Student: What surface of the target does this minibinder cover? The target is methylated-DNA--protein-cysteine methyltransferase from the Terrabacteria group.

Target sequence: MDYLATIDSPVGSVTVASDGEAIVGLWLEGQKHFEATLEAAEDHPDLPVLVEARAWLERYFAGDDPGALPPVNPRGTAFQQRVWALLAEIPYGQLTTYGWIARRIEEQTGTRTSARAVGSAVGRNPISIILPCHRVVGSTGSLTGYAGGLDKKIALLGIEGIDVDALSMPKKDVAL

Starting binder: SSYFNKFSPEDQEAYKELNEYIVQMKQTEDEKEYERIEDKALKLAKKHGFAQSKEDLQRMIYGN

Backbone model:
Amino acid sequence: MDYLATIDSPVGSVTVASDGEAIVGLWLEGQKHFEATLEAAEDHPDLPVLVEARAWLERYFAGDDPGALPPVNPRGTAFQQRVWALLAEIPYGQLTTYGWIARRIEEQTGTRTSARAVGSAVGRNPISIILPCHRVVGSTGSLTGYAGGLDKKIALLGIEGIDVDALSMPKKDVAL
Amino acid sequence: SSYFNKFSPEDQEAYKELNEYIVQMKQTEDEKEYERIEDKALKLAKKHGFAQSKEDLQRMIYGN
């Protein structure tokens, strides 16, 4: 049994899910594959971990570093969970790359890991914002591939004080 | 958003559409479907000058 709370935000309605003890999902309004990992669920916004997540999100959307994460328990493969654990380590207001995460996993496991394999796991993150996949960019600063849409990714980065205008644009062929 | 002010209106819409293909690529486990969606993404990216090859597109999405 999973438990749900819905929270209003500057990026639309946010749905948060818990297994009773930890957060298992967070989805933005209109996000594709909304609730894809969710089990049978009911509304329980007063559940203590969901109250904690709401308070954390309220601080986040106010433009503050919200501090320590609420407890998380994302459902996925062992590889996905390794990637998602590394997402949790990306500091507020900072960016990283798919390649950096791949190298970290290689250091931890001794197994070669491609940036593409990392990208697939990042794109399947079931706990948006709290596991900060929006802080992962291409090595050129490319923002593409965010399941909530580019407008929401840009909004989240802006809330964190990241100068999105300084990020690289896609190459434009001048010679057309 | 100010980020998109770097693009013409046509290129803004194309870049958002490209994002949707890239989301689909990241969410598929099937290699043939990945490549089929990648081909569509590359066609769009070439048309708008965002990328010129699969390697260029992969570098834009993931880095090296």

Tutor: The binder's second helix lies across the target's Thr144 to Ala147 loop and reaches the helix bearing Gly119 and Arg124. Its first helix meets target Leu143, Leu150 and Ile154, while its loops meet the target's tail around Pro170. All structures and shifts in binding here come from computation, not experiment.

Student: What does Phe7Asp + Asn19Lys do? Binder Phe7 rests on target Met169 and Pro170, and Asn19 hydrogen-bonds to the backbone of Gly145 and Tyr146.

Tutor: Predicted affinity decreases sharply, and no reliable pose emerges. Charges probably substitute poorly for a packed ring and a backbone-binding amide.

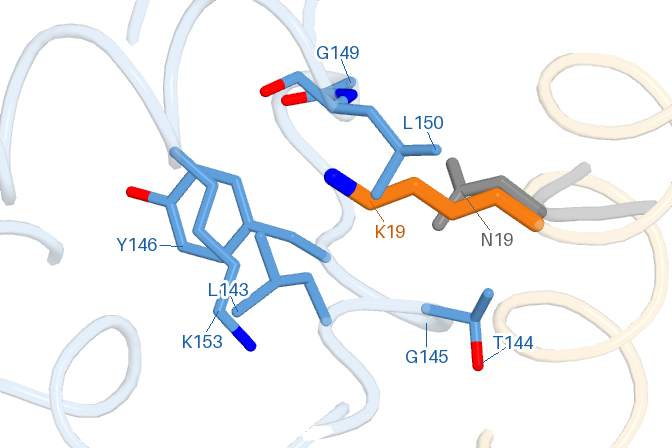
Asn19Lys laid onto the earlier pose near Gly145 and Tyr146, with the old side chain gray, the new orange and target residues blue. Each close-up shows one of several predicted models, with close polar atoms joined by dashes; some don't hold up in repeat predictions, and the text doesn't count them.

Student: And Ile22Phe + Gln27Asn? Ile22 touches target Thr144 and Gly145, while Gln27 bonds to His33 and Arg124.

Tutor: The pair is expected to reduce affinity. Asn27 keeps those bonds, but Phe22 loses Gly145, suggesting that a ring fits this loop less well.

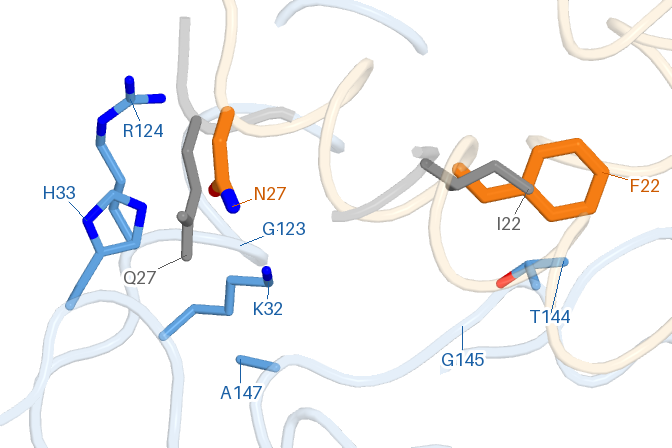
Gln27Asn and Ile22Phe beside target His33, Thr144 and Gly145.

Student: What about Val23Ala + Gln27Asn? Val23 covers target Gly145, Tyr146 and Ala147.

Tutor: That is predicted to diminish binding. The binder's placement is uncertain, though alanine may be too small to cover the loop.

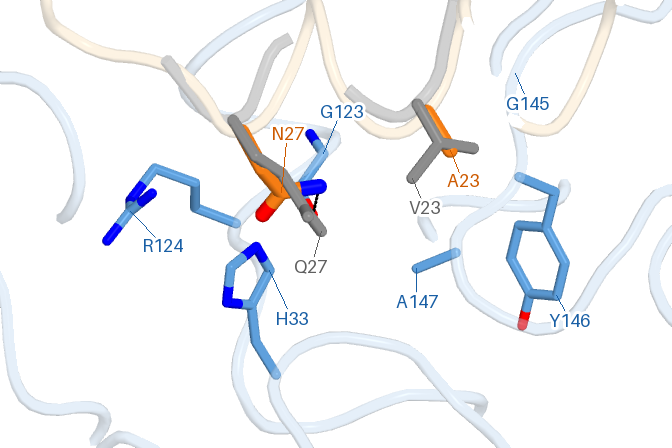
Gln27Asn and Val23Ala near target His33, Tyr146 and Ala147.

Student: How does Lys6Leu + Gln24Arg fare? Lys6 bonds to the target backbone at Asp165 and Leu167, and Gln24 only grazes target Lys32.

Tutor: Predicted affinity decreases greatly, with no dependable pose. Leucine's side chain cannot donate hydrogen bonds, which may matter, but Arg24 could also contribute.

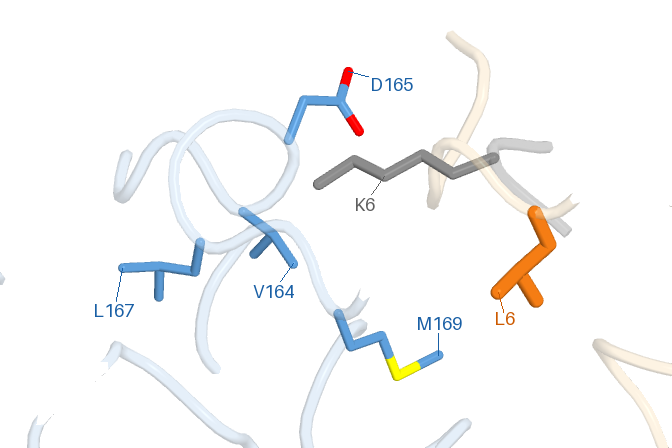
Lys6Leu near target Asp165 and Leu167.

Student: And Ile22Val + Asn64Gln? Ile22 sits on target Thr144 and Gly145, while Asn64 hardly reaches Ser139.

Tutor: Predicted affinity increases, and this variant becomes the template. Val22 keeps both contacts with less bulk, and Gln64's backbone bonds to Ser139. Either could explain the gain.

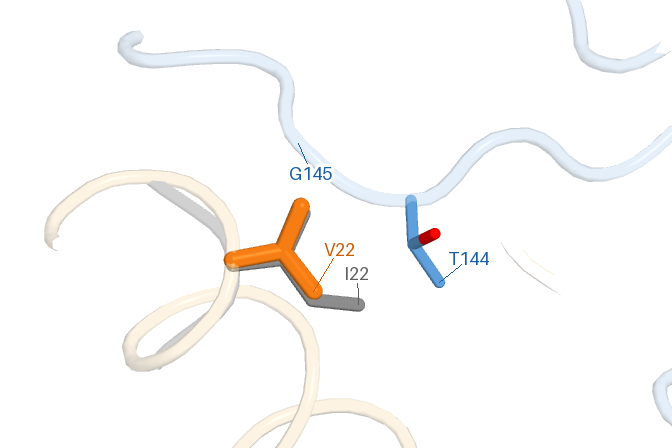
Ile22Val against target Thr144 and Gly145.

Student: What follows from Lys26Met + Glu29Ala? Lys26 bonds to target Tyr98 and lies over Gly119, Gly123 and Gly145. Glu29 forms a salt bridge with Arg124.

Tutor: This is predicted to boost binding greatly, so both mutations join the template. Met26 packs against Tyr98 and the same glycines, while Ala29 gives up the bridge. A flexible nonpolar chain plausibly suits this glycine-lined patch better than a charge, though its effect is not isolated.

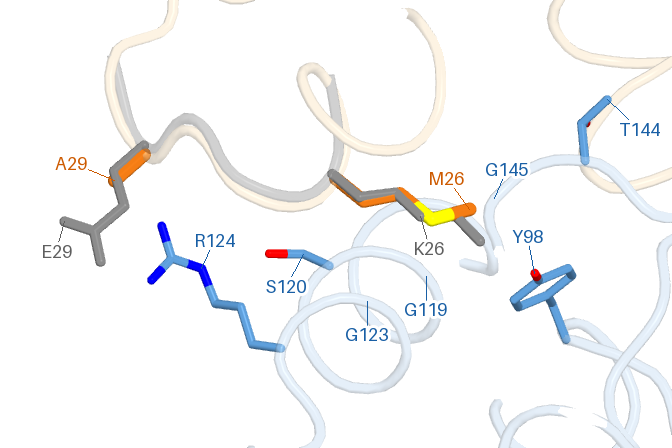
Lys26Met and Glu29Ala with target Tyr98, Gly119, Gly123 and Arg124.

Student: What of Tyr3Trp + Ile61Val? Tyr3 nestles against target Leu143, Ile154 and Val164, while Ile61 skims Thr144.

Tutor: Predicted affinity decreases. Trp3 bonds to Val164's backbone but leaves Ile154, and binder Lys6 loses its hydrogen bonds. Val61 stays peripheral, so the larger ring may be unsettling the first helix.

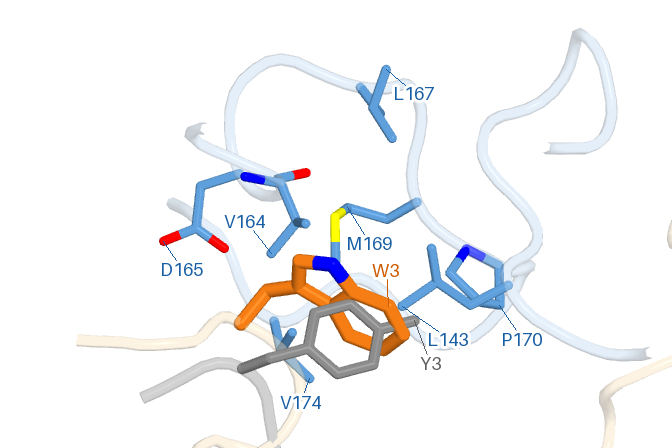
Tyr3Trp among target Leu143, Val164 and Asp165.

Student: And Val23Ser + Gln27Glu? In this template, Val23 touches target Lys32 and the Gly145 loop, and Gln27 meets His33 and the backbone of Gly123.

Tutor: They are expected to reduce affinity. Ser23 scarcely reaches the loop, and Glu27 keeps only its backbone bond to target Arg124. Lost packing and the loss of an amide donor are both plausible causes.

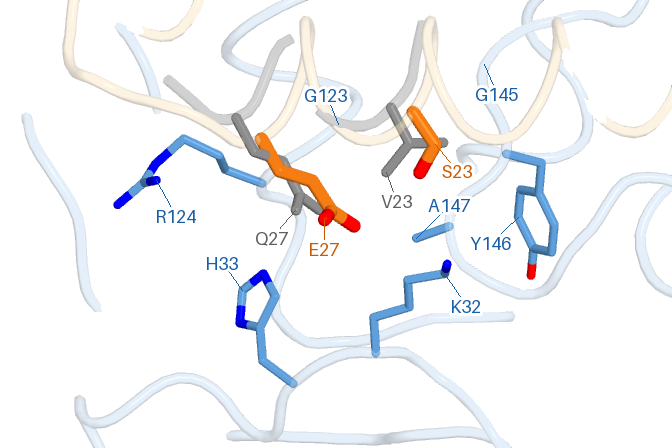
Gln27Glu and Val23Ser near target His33, Gly123 and Tyr146.

Student: How about Asn19Leu + Gln27Arg? Both original amides bond to the target's backbone.

Tutor: Predicted affinity decreases steeply. Leu19 touches the target loop but cannot bond to Gly145 and Tyr146. Arg27 bonds to target His33 and Gly123, yet brings positive charge close to Arg124. Missing bonds and repulsion may both count.

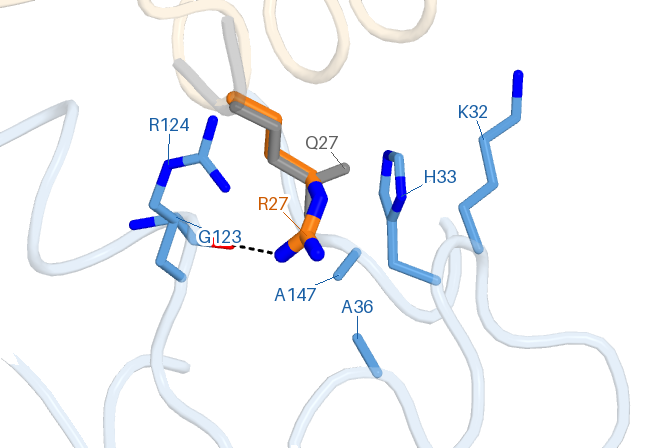
Gln27Arg beside target His33, Gly123 and Arg124.

Student: What does Lys16Ser + Tyr62Asp give? Lys16 pairs with target Asp151, and Tyr62 leans on Tyr98, Ala115 and Arg116.

Tutor: It is predicted to diminish binding severely, and the binder cannot be placed with confidence. A short carboxylate probably cannot replace the ring's broad surface.

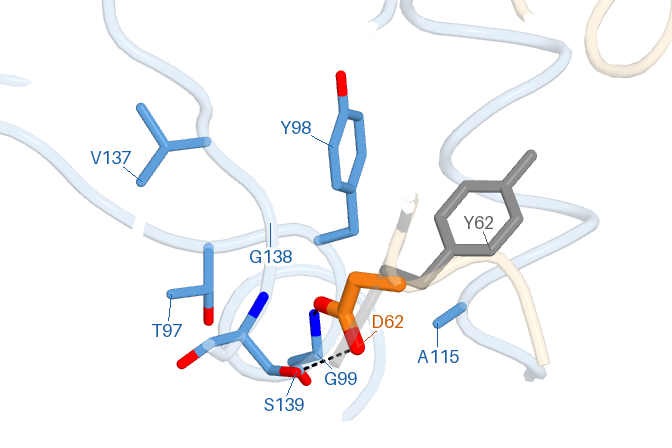
Tyr62Asp near target Tyr98, Ala115 and Ser139.

Student: And Ile61Tyr + Tyr62Phe? Ile61 lies at the fringe, next to that same tyrosine on target Tyr98.

Tutor: Here predicted affinity decreases greatly. Tyr61 reaches target Thr144, and Phe62 keeps the ring's contacts and adds Gly119, although the backbone bond to Ser139 disappears. The contacts do not readily explain so large a drop.

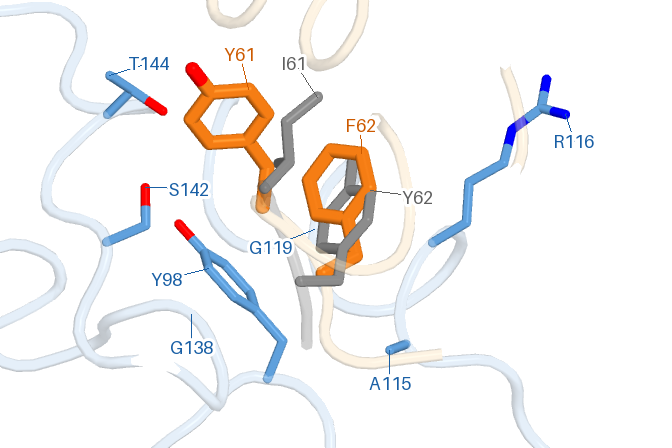
Tyr62Phe and Ile61Tyr with target Tyr98, Arg116 and Thr144.

Student: What about Phe7Tyr + Asn19Tyr? Phe7 lies on target Met169 and Pro170, and Asn19 bonds to Gly145 and Tyr146.

Tutor: The combination is expected to reduce affinity sharply. Tyr7 retains only Met169. Tyr19 spreads along the loop and bonds to the backbone of Tyr146 and Leu150, but not Gly145. Its bulk may disturb the fit despite the added contacts.

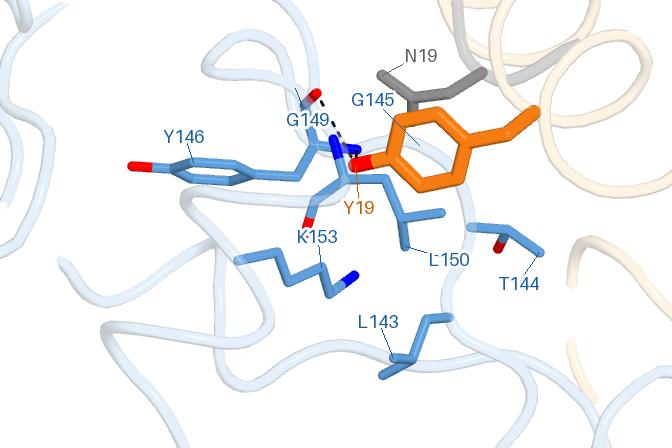
Asn19Tyr against target Gly145, Tyr146 and Leu150.

Student: And Phe7Arg + Tyr62Gln, replacing the rings on target Met169 and Tyr98?

Tutor: Predicted affinity decreases steeply. Without a trustworthy pose, lost aromatic packing is only a likely explanation.

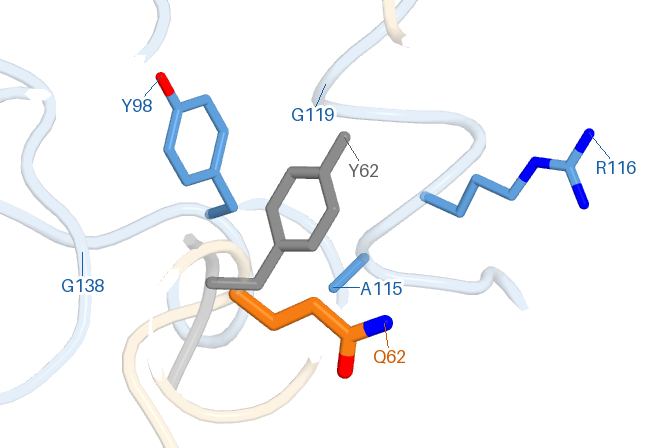
Tyr62Gln near target Tyr98, Ala115 and Arg116.

Student: How does Lys6His + Glu31Asp compare? Lys6 bonds to the backbone of target Asp165 and Leu167, and Glu31 pairs with Arg116.

Tutor: It is predicted to diminish binding. Asp31 preserves the salt bridge, whereas His6 touches target Met169 without those bonds, perhaps because it lacks lysine's reach.

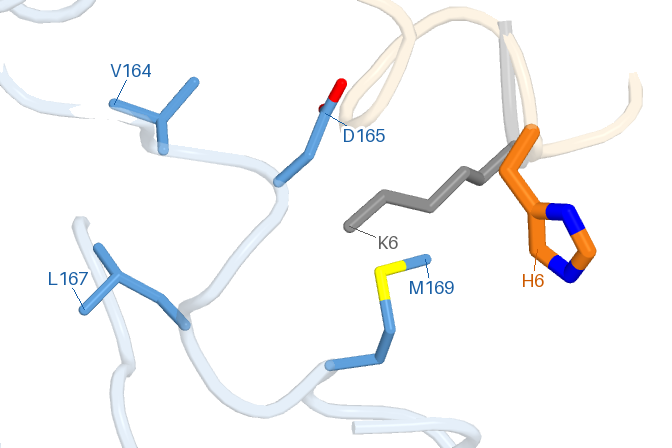
Lys6His beside target Asp165, Leu167 and Met169.

Student: What of Met26His + Gly63Gln? Met26 fills the target's glycine patch beside Tyr98, and Gly63 brushes Ser139.

Tutor: These are expected to reduce affinity greatly. His26 bonds to target Gly119 but loses Tyr98, Gly123 and Gly145. Gln63 touches Ser139, while binder Tyr62 loses its bond there. A rigid polar ring probably fills the patch poorly, though replacing glycine may also cost something.

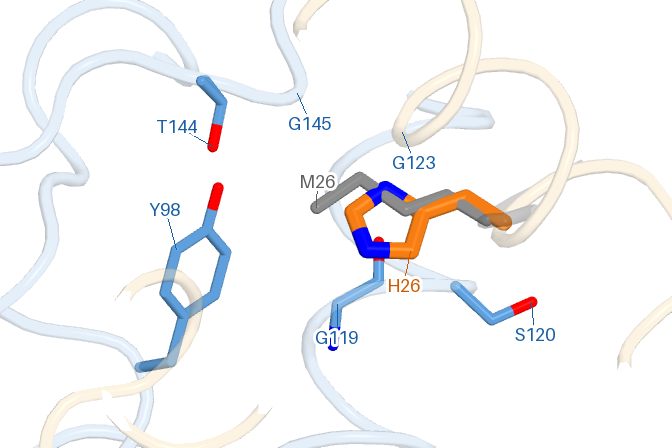
Met26His among target Tyr98, Gly119 and Ser120.

Student: And Phe7Tyr + Lys16Glu? Phe7 contacts target Met169 and Pro170, and Lys16 forms a salt bridge with Asp151.

Tutor: This variant is expected to enhance affinity and becomes the template. Tyr7 bonds to Met169's backbone, and binder Tyr3 gains bonds to the backbone of Leu167 and Met169. Glu16 loses the bridge, which therefore looks dispensable. A better fit to the target's tail may be responsible, but neither mutation is tested alone.

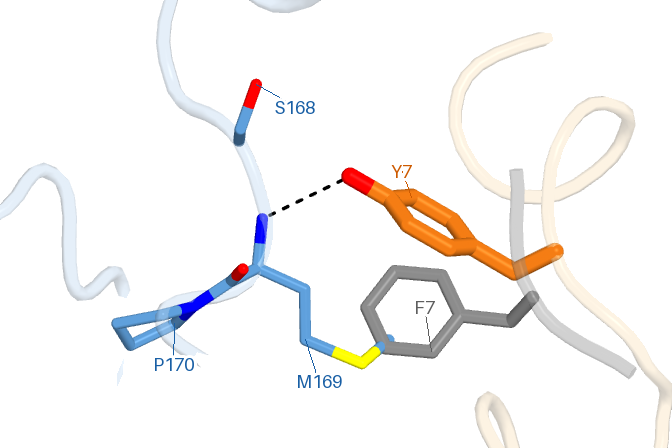
Phe7Tyr with target Ser168, Met169 and Pro170.

Student: What does Tyr7Val + Asn19Phe do? Both current side chains bond to the target backbone, at Met169 and at Gly145 and Tyr146.

Tutor: Predicted affinity decreases sharply. Val7 still touches Met169, and Phe19 makes broad contact from Leu143 to Lys153, but those bonds vanish. Extra nonpolar contact apparently does not compensate.

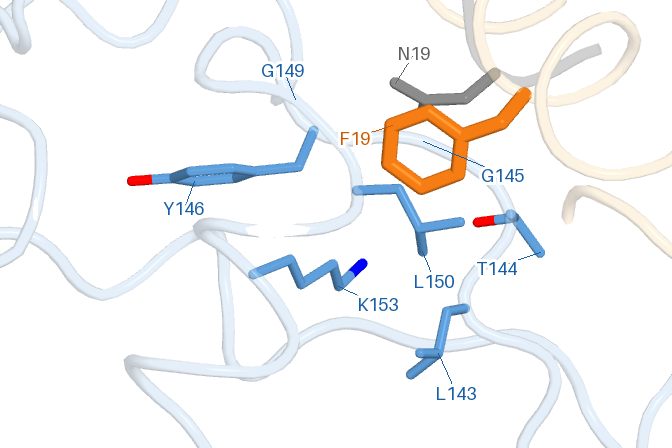
Asn19Phe near target Gly145, Tyr146 and Lys153.

Student: And Asn19Trp + Ala51Trp? Asn19 holds that same loop, while Ala51 just grazes target Lys172.

Tutor: They are predicted to diminish binding greatly, leaving no credible pose. Tryptophan may simply be too large for the asparagine's site.

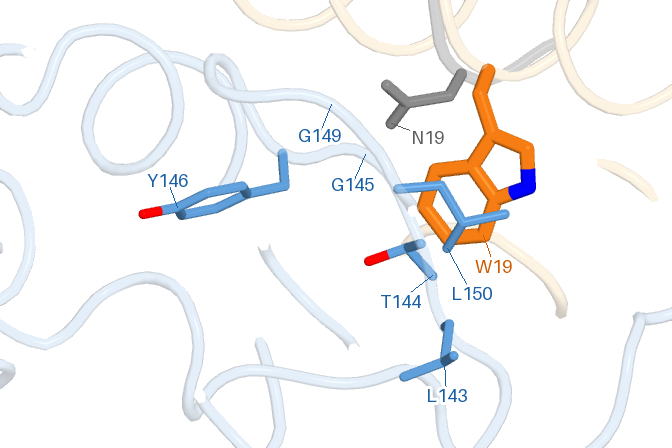
Asn19Trp near target Thr144, Gly145 and Tyr146.

Student: Which design ranks highest overall?

Tutor: The one carrying Phe7Tyr + Lys16Glu + Ile22Val + Lys26Met + Glu29Ala + Asn64Gln. Its predicted affinity is far above that of the starting binder, and its interface is modelled with confidence.

Final binder: SSYFNKYSPEDQEAYEELNEYVVQMMQTADEKEYERIEDKALKLAKKHGFAQSKEDLQRMIYGQ

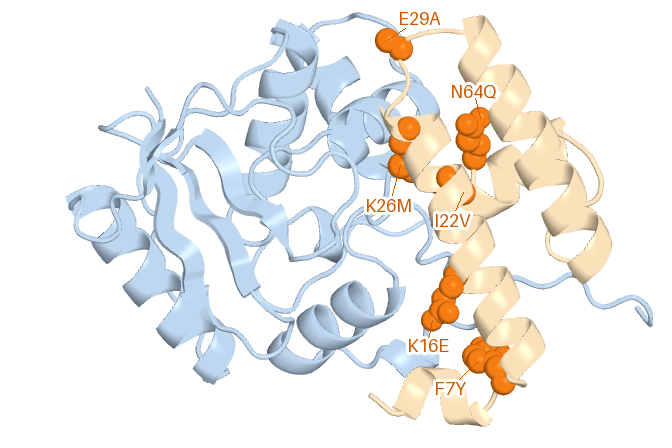
The whole final complex, with the target pale blue, the binder pale orange and side chains that differ from the start as orange spheres.

Student: So what does this target want from a binder?

Tutor: Along the target's Gly145 loop, the predictions favor binder Asn19 for backbone hydrogen bonds and compact valines at 22 and 23. They favor flexible, nonpolar Met26 on the glycine patch, neutral Gln27 beside target His33, and Tyr62 against target Tyr98 and Arg116. Near the target's tail, they favor binder Tyr3, Lys6 and Tyr7, whose side chains can bond to its backbone.

They disfavor bulky or nonpolar replacements at 19, rings at 22 or 26, smaller residues at 23, and charges at 7, 27 or 62. The salt bridges from binder positions 16 and 29 appear expendable. Because the mutations come in pairs, each preference for a single position remains an inference.